The target is the acyl carrier protein of Ruminococcus gnavus.

Target sequence: MRYRNMEIENEIRKIVCSHVDVVLDPDKIQNNGTFDLLGINSINFIRIIIELEEKYSCEFDIDMLSFDAYPNFGEFVKYVKSIVPEN

Starting minibinder sequence: MAEEASLEEIFAELFEAAESREELRELFRMAQQALKRALRRGEDSEEIEYLVAFLEAYDKAGFDGLTPEEFRVQKEFFREHLRRRRERRRRRRR

Computed backbone of the complex, before any changes:
Amino acid sequence: MRYRNMEIENEIRKIVCSHVDVVLDPDKIQNNGTFDLLGINSINFIRIIIELEEKYSCEFDIDMLSFDAYPNFGEFVKYVKSIVPEN
Amino acid sequence: MAEEASLEEIFAELFEAAESREELRELFRMAQQALKRALRRGEDSEEIEYLVAFLEAYDKAGFDGLTPEEFRVQKEFFREHLRRRRERRRRRRR
């Protein structure tokens, strides 16, 4: 199965919003926005990662499990796309 | 029982041995990975409870940009935050 880049980004937005309380709408997450403005903490970020790993059959590097590894949301999306299998 | 150090005992020992922000960051990464594994495998709820409290305390304590003296003080705040979060979670478990 092949995932389109826009479909992966849209799914990431939905998954992030499902684990935080402060964002009203997935479409309102700005690519240059930072995770601290989204109500992300170490716990809900791990839950987001687990859901993405299960959905896309991938595994995050240990150095990438912290939300502070990502300057902004766009960089998070870029990393996820880089580890999702293309089959 | 004494032969199998609990996750809490291991992390407490590593935390006390840490003398720099870099060492604590490594421990924080280990806690993140351990929590991910525990949640995915449905492991012991006590282990998950501890790891959640650990990560919450670490997030609250803040270790960035500290001098060595400030680092030692901040470790004391972390101990207090961890203790309080563990007590609160145990009460909610009832």
């Amino acid at each position: 199965m092949r995932y389109r880049n826009m479909e992966i980004e849209n799914e990431i937005r939905k998954i992030v919003c499902s684990h935080v309380d402060v964002v009203l709408d997935p479409d309102k997450i700005q690519n240059n926005g930072t995770f601290d403005l989204l109500g992300i903490n170490s716990i809900n970020f791990i839950r987001i990662i687990i859901e993405l790993e299960e959905k896309y059959s991938c595994e995050f590097d240990i150095d990438m499990l912290s939300f502070d590894a990502y300057p902004n949301f766009g960089e998070f999306v870029k990393y996820v796309k880089s580890i999702v299998p293309e089959n | 029982m004494a032969e199998e150090a609990s996750l809490e005992e291991i992390f407490a020992e590593l935390f006390e041995a840490a003398e720099s922000r870099e060492e604590l960051r490594e421990l924080f990464r280990m806690a993140q990975q351990a929590l991910k594994r525990a949640l995915r495998r449905g492991e012991d709820s006590e282990e998950i409870e501890y790891l959640v409290a650990f990560l919450e305390a670490y997030d609250k304590a803040g270790f960035d940009g500290l001098t060595p003296e400030e680092f030692r003080v901040q470790k004391e705040f972390f101990r207090e935050h961890l203790r309080r979060r563990r007590e609160r979670r145990r009460r909610r478990r009832r």

All structures and binding changes described here are computational predictions, and none has been observed experimentally.

## Round 1

Mutating the binder with p.Ser6Lys and p.Gln32Leu is expected to leave binding about as it is. Loop position 6 makes no stable contact either way. On helix 2, Leu32 keeps glutamine's packing against target Ile46, Leu65 and Ser66 but cannot hydrogen-bond to the Leu65 backbone, suggesting that bond is dispensable. The starting sequence remains the working design.

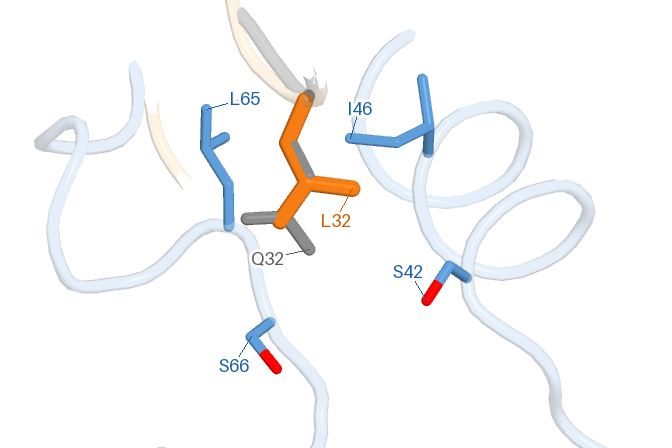
p.Gln32Leu near target Ile46, Leu65 and Ser66, with the old side chain gray, the new orange and the target blue. Each close-up shows one of several predicted models, with close polar atoms joined by dashes; a bond that most other predictions lack is treated as absent in the text.

## Round 2

The predicted effect of p.Gln33Trp, p.Lys36Tyr and p.Leu55Thr is to reduce binding. Both helix 2 aromatics reach target Leu65, and Thr55 on helix 3 adds target Ser42. However, Lys36's salt bridge to target Glu53 becomes a hydrogen bond, and binder Arg29 and Gln32 lose packing, probably outweighing the gains. The mutations are dropped.

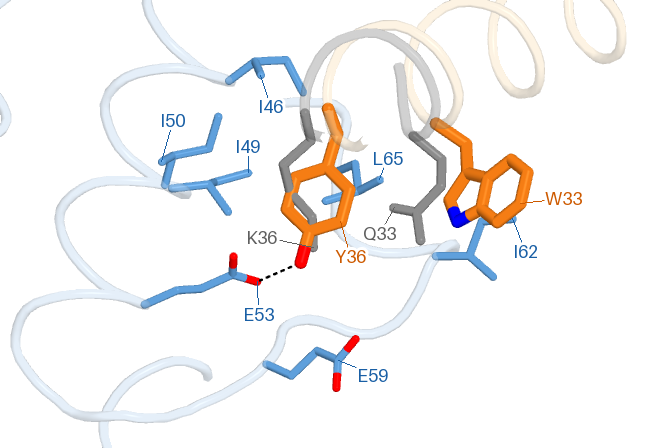
p.Lys36Tyr and p.Gln33Trp near target Glu53, Ile62 and Leu65.

## Round 3

With p.Arg40Tyr, p.Val52Ala and p.Asp59Ser, modelled binding weakens greatly. No reliable complex emerges, so only the old contacts offer clues: Arg40 pairs with target Glu53, Val52 touches target Ile43, and Asp59 hydrogen-bonds to target Ser42. Any of these may be the costly one to disturb. The working design stays.

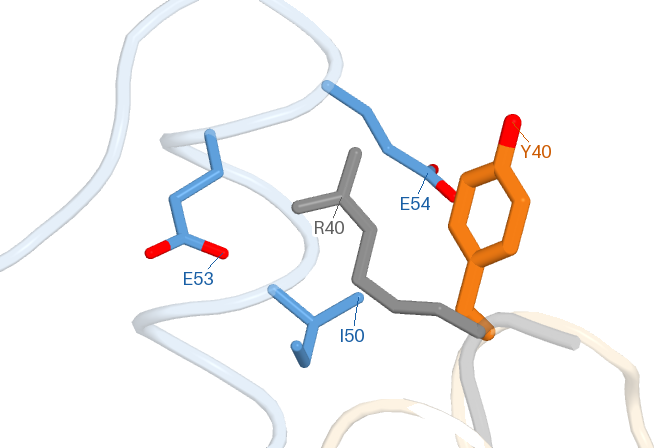
p.Arg40Tyr near target Ile50, Glu53 and Glu54.

## Round 4

Together, p.Arg29Lys, p.Val52Tyr and p.Asp59Asn disfavor binding in the prediction. Lys29 preserves the salt bridge to target Asp63, and Tyr52 still meets target Ile43. Asn59, however, only grazes target Ser42, losing aspartate's hydrogen bonds, and binder Leu55 slips off Ile43. These losses plausibly explain the decline, and nothing is kept.

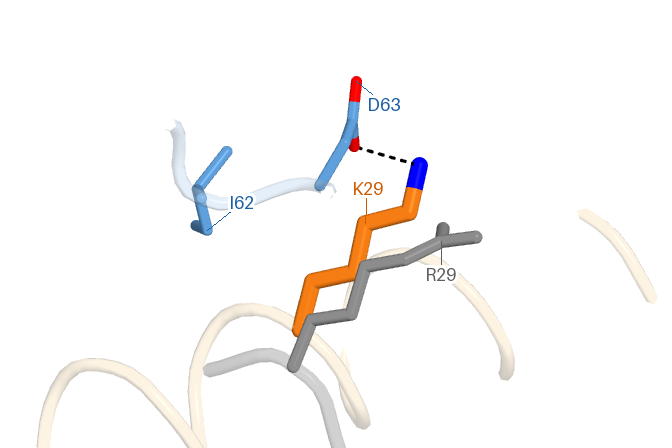
p.Arg29Lys near target Ile62 and Asp63.

## Round 5

For p.Arg25Gly, p.Gln32Ala and p.Gln33Ala, computed binding is essentially unaltered. Arg25 has no stable contact to lose here. Ala32 retains only target Leu65, while Ala33 still touches target Ile62. New packing by binder Phe28 and Arg29 may compensate, and neither glutamine looks essential. The working design is unchanged.

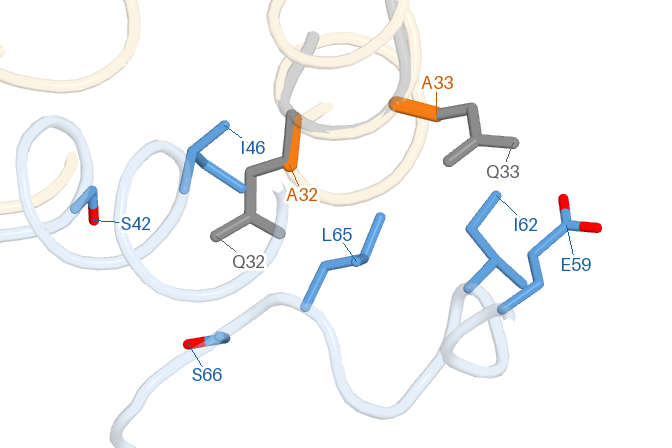
p.Gln32Ala and p.Gln33Ala near target Ile46, Ile62 and Leu65.

## Round 6

With p.Arg29Met and p.Lys36Glu, predicted binding falls far below that of the working design. The complex cannot be modelled with confidence. The mutations remove the positive partners of target Asp63 and Glu53, and Glu36 would likely repel Glu53. Both are discarded.

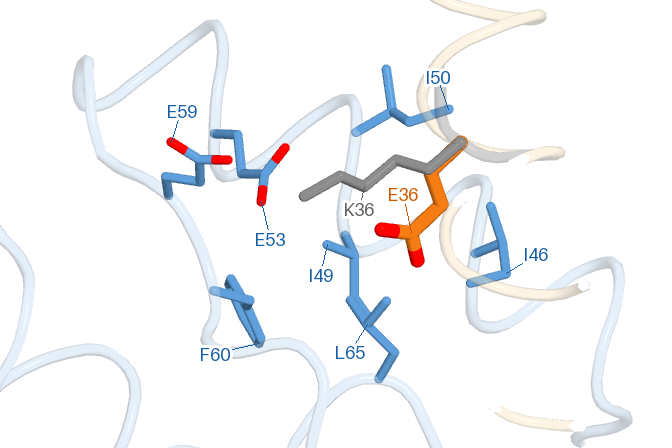
p.Lys36Glu, overlaid on the earlier pose, near target Ile46, Ile50 and Glu53.

## Round 7

The pair p.Leu55Glu and p.Glu56Gln is expected to weaken binding sharply. Position 56 only brushes target Ile43 before and after. Glu55 puts a charge against that isoleucine, where leucine offered a hydrophobic match, which probably costs more than its new contact with target Ser42 repays. Binder Arg40 also leaves target Ile50. Neither mutation is kept.

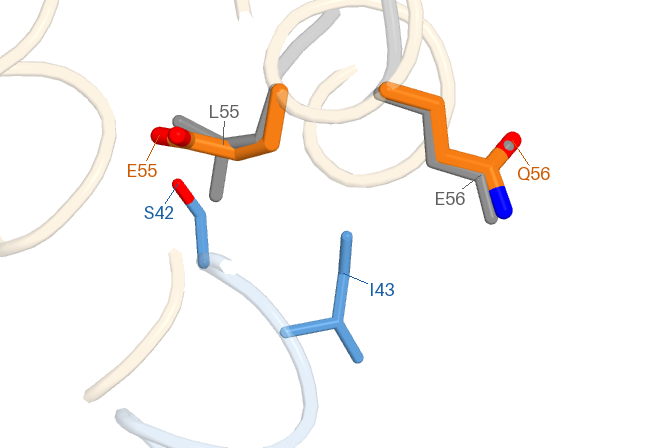
p.Leu55Glu and p.Glu56Gln near target Ser42 and Ile43.

## Round 8

What p.Lys36Met and p.Val52Leu do, in the model, is cut binding drastically. No trustworthy pose results. Methionine resembles lysine's hydrocarbon stem but cannot pair with target Glu53, a plausible cause, although leucine's different shape beside target Ile43 could also matter. The working design stays.

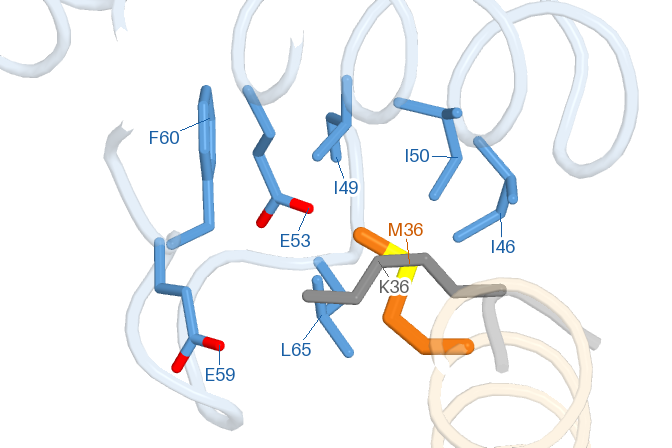
p.Lys36Met near target Ile46, Ile50 and Glu53.

## Round 9

When p.Phe15Val, p.Arg29Leu and p.Val52Ile are applied, predicted binding strengthens. Position 15, on helix 1, lies outside the interface. Leu29 gives up the salt bridge to target Asp63 but keeps target Ile62, while Ile52 extends valine's branched shape against target Ile43. Binder Gln32 gains a hydrogen bond to the target Ser42 backbone. Better hydrophobic matching may help, though no mutation can take sole credit. All three enter the working design.

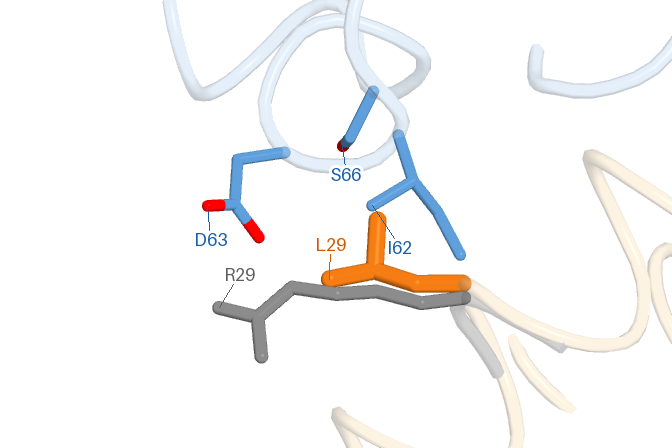
p.Arg29Leu near target Ile62, Asp63 and Ser66.

## Round 10

Combined, p.Arg25Ala, p.Leu29Met and p.Leu35Met disfavor modelled binding. Ala25 loses the salt bridge that Arg25 now makes with target Asp68. Met29 shifts from target Ile62 to Asp63, a poorer partner for a nonpolar side chain. Met35 adds target Ile43 to its Ile46 contact, apparently too little to compensate. The set is dropped.

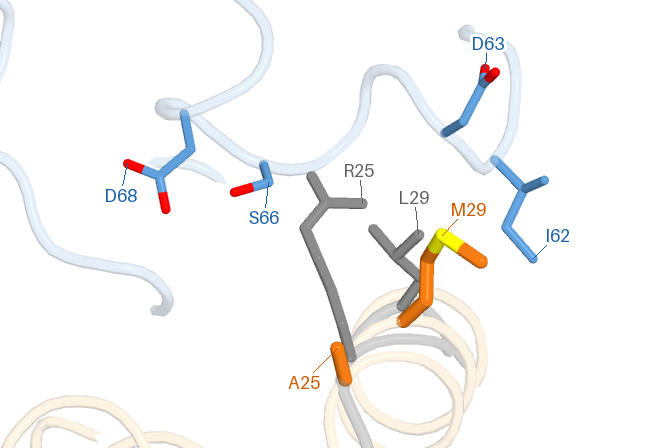
p.Leu29Met and p.Arg25Ala near target Ile62, Asp63 and Asp68.

## Round 11

For p.Gln32Asn, p.Lys36Trp and p.Leu55Asn, computed binding is much weaker. Trp36 touches more of the target but replaces the Glu53 salt bridge with a hydrogen bond. The shorter Asn32 loses target Ser42, and polar Asn55 abandons target Ile43. Binder Leu35 and Leu39 also lose packing, suggesting a broadly disturbed fit. None is kept.

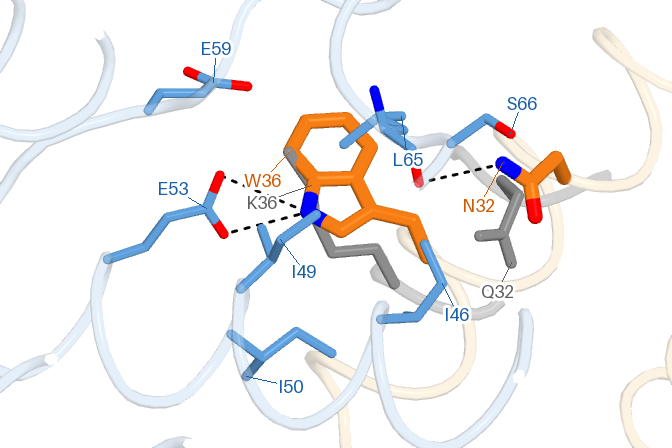
p.Lys36Trp and p.Gln32Asn near target Ile46, Glu53 and Leu65.

## Round 12

With p.Met30Trp, p.Gln33Ile and p.Leu35Met, predicted binding deteriorates relative to the working design. Trp30 loses methionine's faint contact with target Ile62, Ile33 keeps Ile62 but loses target Leu65, and Met35 stays on target Ile46. Binder Gln32 also leaves target Ser42, so small losses may be adding up. The mutations are discarded.

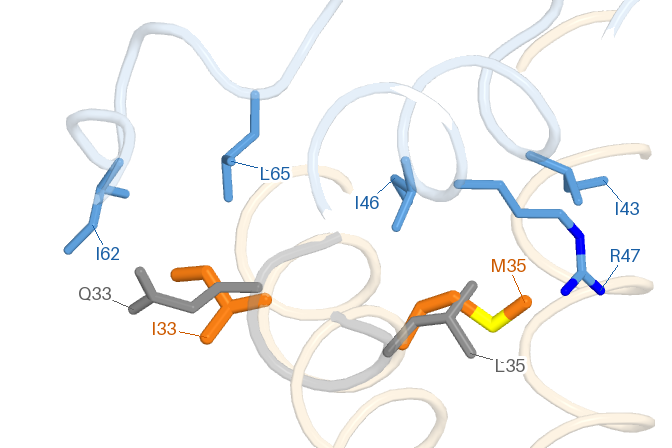
p.Gln33Ile and p.Leu35Met near target Ile46, Ile62 and Leu65.

## Round 13

Introducing p.Phe28Tyr, p.Leu39Ile and p.Arg40Gly is expected to weaken binding severely. No dependable pose is found. Phe28 sits against target Ser42 and Ser66, while Leu39 and Arg40 cover target Ile50. Glycine removes arginine's salt bridges to target Glu53 and Glu54 and tends to destabilize helices, making it a reasonable suspect. The working design stays.

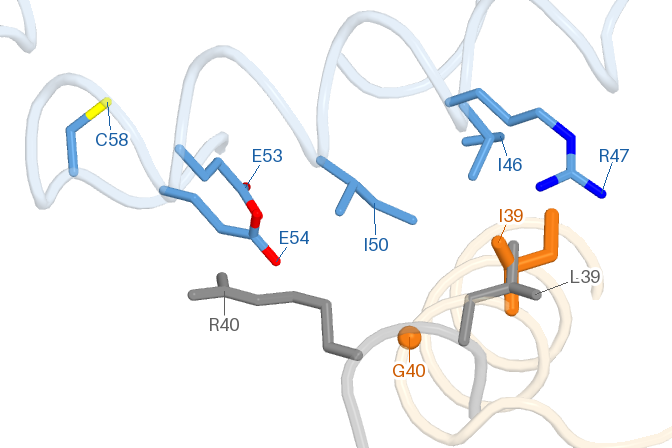
p.Leu39Ile and p.Arg40Gly near target Ile50, Glu53 and Glu54.

## Round 14

The modelled effect of p.Phe28Lys, p.Gln32Leu and p.Ile48Thr is to boost binding. Lys28 trades aromatic packing for a hydrogen bond to target Ser66 and a salt bridge to target Asp68. Leu32 gives up backbone hydrogen bonds but lies against target Ile46, Leu65 and Ser66. Position 48, on helix 3, makes no stable contact. Since Leu32 came with no gain in round 1, Lys28 is the likelier contributor, though it is not tested alone. All three are carried forward.

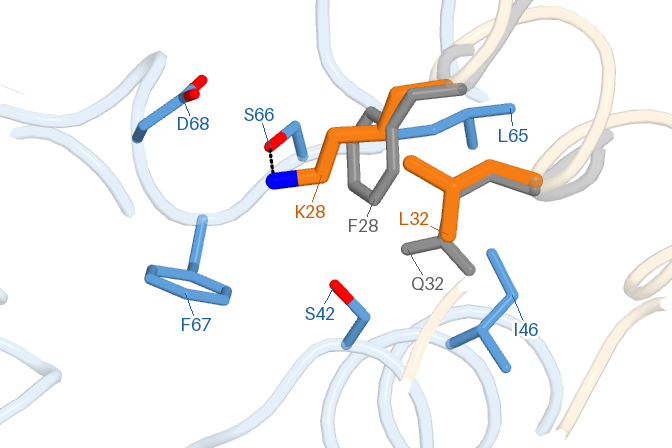
p.Gln32Leu and p.Phe28Lys near target Ile46, Leu65, Ser66 and Asp68.

## Round 15

Once p.Gln33Ile, p.Glu56Ile and p.Asp59Val are applied, binding should weaken markedly, according to the model. Ile33 adds target Leu65, and position 56 still only skims target Ile43. Val59 cannot make aspartate's hydrogen bonds to target Ser42, a likely cost. Binder Arg25 also loses target Asp68, which now lies near the like charge of binder Asp64. Nothing is kept.

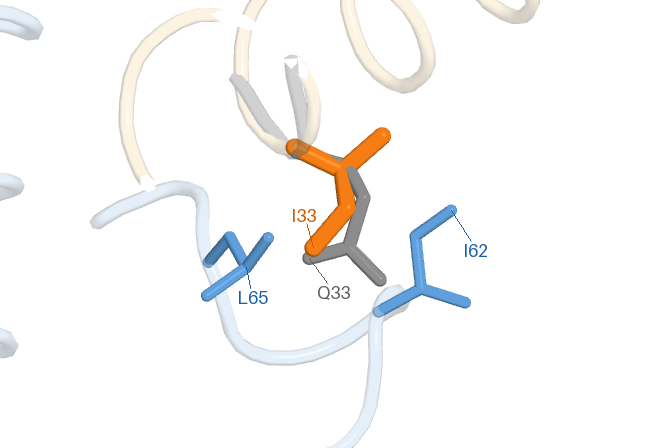
p.Gln33Ile near target Ile62 and Leu65.

## Round 16

Together, p.Gln33Ser and p.His81Leu favor predicted binding. Ser33 touches target Ile62 just as glutamine does, and position 81, on helix 4, has no stable target contact either way. The contacts do not explain the gain. Both mutations join the working design.

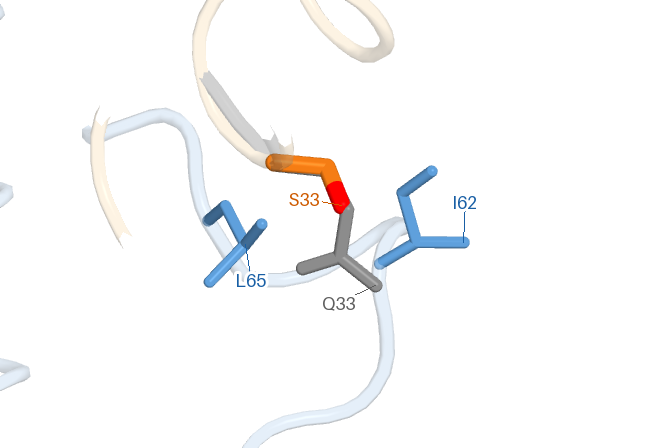
p.Gln33Ser near target Ile62 and Leu65.

## Round 17

For p.Leu29Met, p.Leu35Met and p.Lys36Phe, computed binding is far weaker. Met29 again leaves target Ile62, while Met35 keeps target Ile46. Phe36 adds target Ile49 and Leu65 but cannot form the Glu53 salt bridge, and binder Leu32 loses Leu65. Extra packing again seems a poor substitute for lysine's charge. The mutations are dropped.

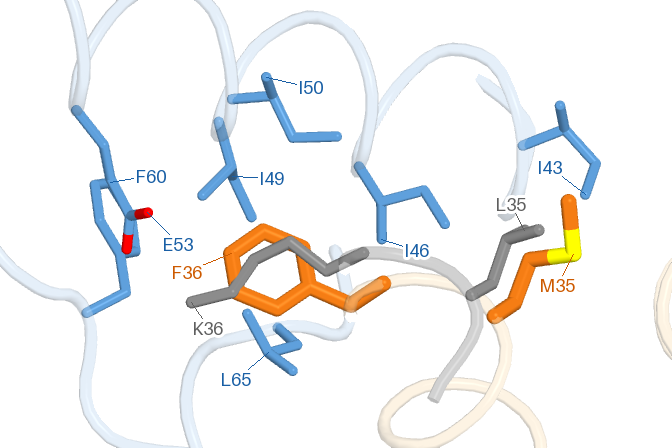
p.Lys36Phe and p.Leu35Met near target Ile46, Ile49, Glu53 and Leu65.

## The final design

The best design combines the mutations of rounds 9, 14 and 16. It is predicted to bind far better than the start, with a confidently modelled interface.

Final sequence: MAEEASLEEIFAELVEAAESREELRELKLMALSALKRALRRGEDSEETEYLIAFLEAYDKAGFDGLTPEEFRVQKEFFRELLRRRRERRRRRRR

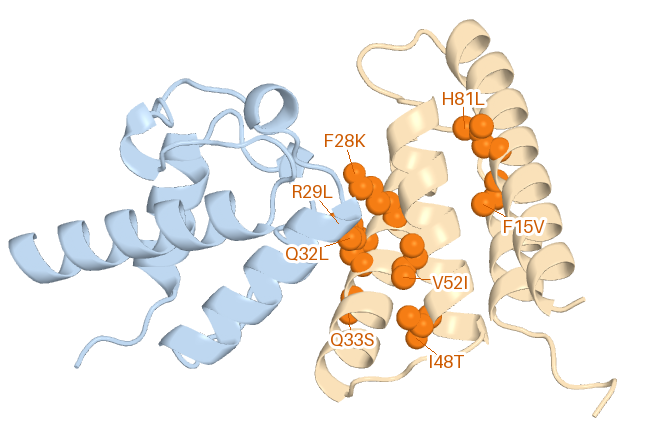
The final complex, with the target pale blue, the binder pale orange and the side chains that differ from the start as orange spheres.

## What the target wants

The predictions favor aliphatic side chains from binder helices 2 and 3 over the target's hydrophobic surface. Leu29 meets target Ile62, Leu32 and Leu35 meet Ile46, Leu39 meets Ile50, and Ile52 and Leu55 meet Ile43. Position 33 accommodates a small residue such as serine.

Around that surface, they favor positive binder residues facing the target's acids: Lys36 and Arg40 at Glu53, and Arg25 and Lys28 at Asp68. The salt bridge to target Asp63 appears expendable. Binder Asp59 supplies hydrogen bonds to the side chain and backbone of target Ser42.

The predictions argue against replacing binder Lys36, Arg40 or Asp59, putting polar residues at 55, or using methionine at 29 or 35. Every variant that does so fares worse, although each carries other mutations, so the individual causes remain inferences. Above all, the models discourage trading a well-placed salt bridge to target Glu53 for a bulky side chain that merely touches more surface.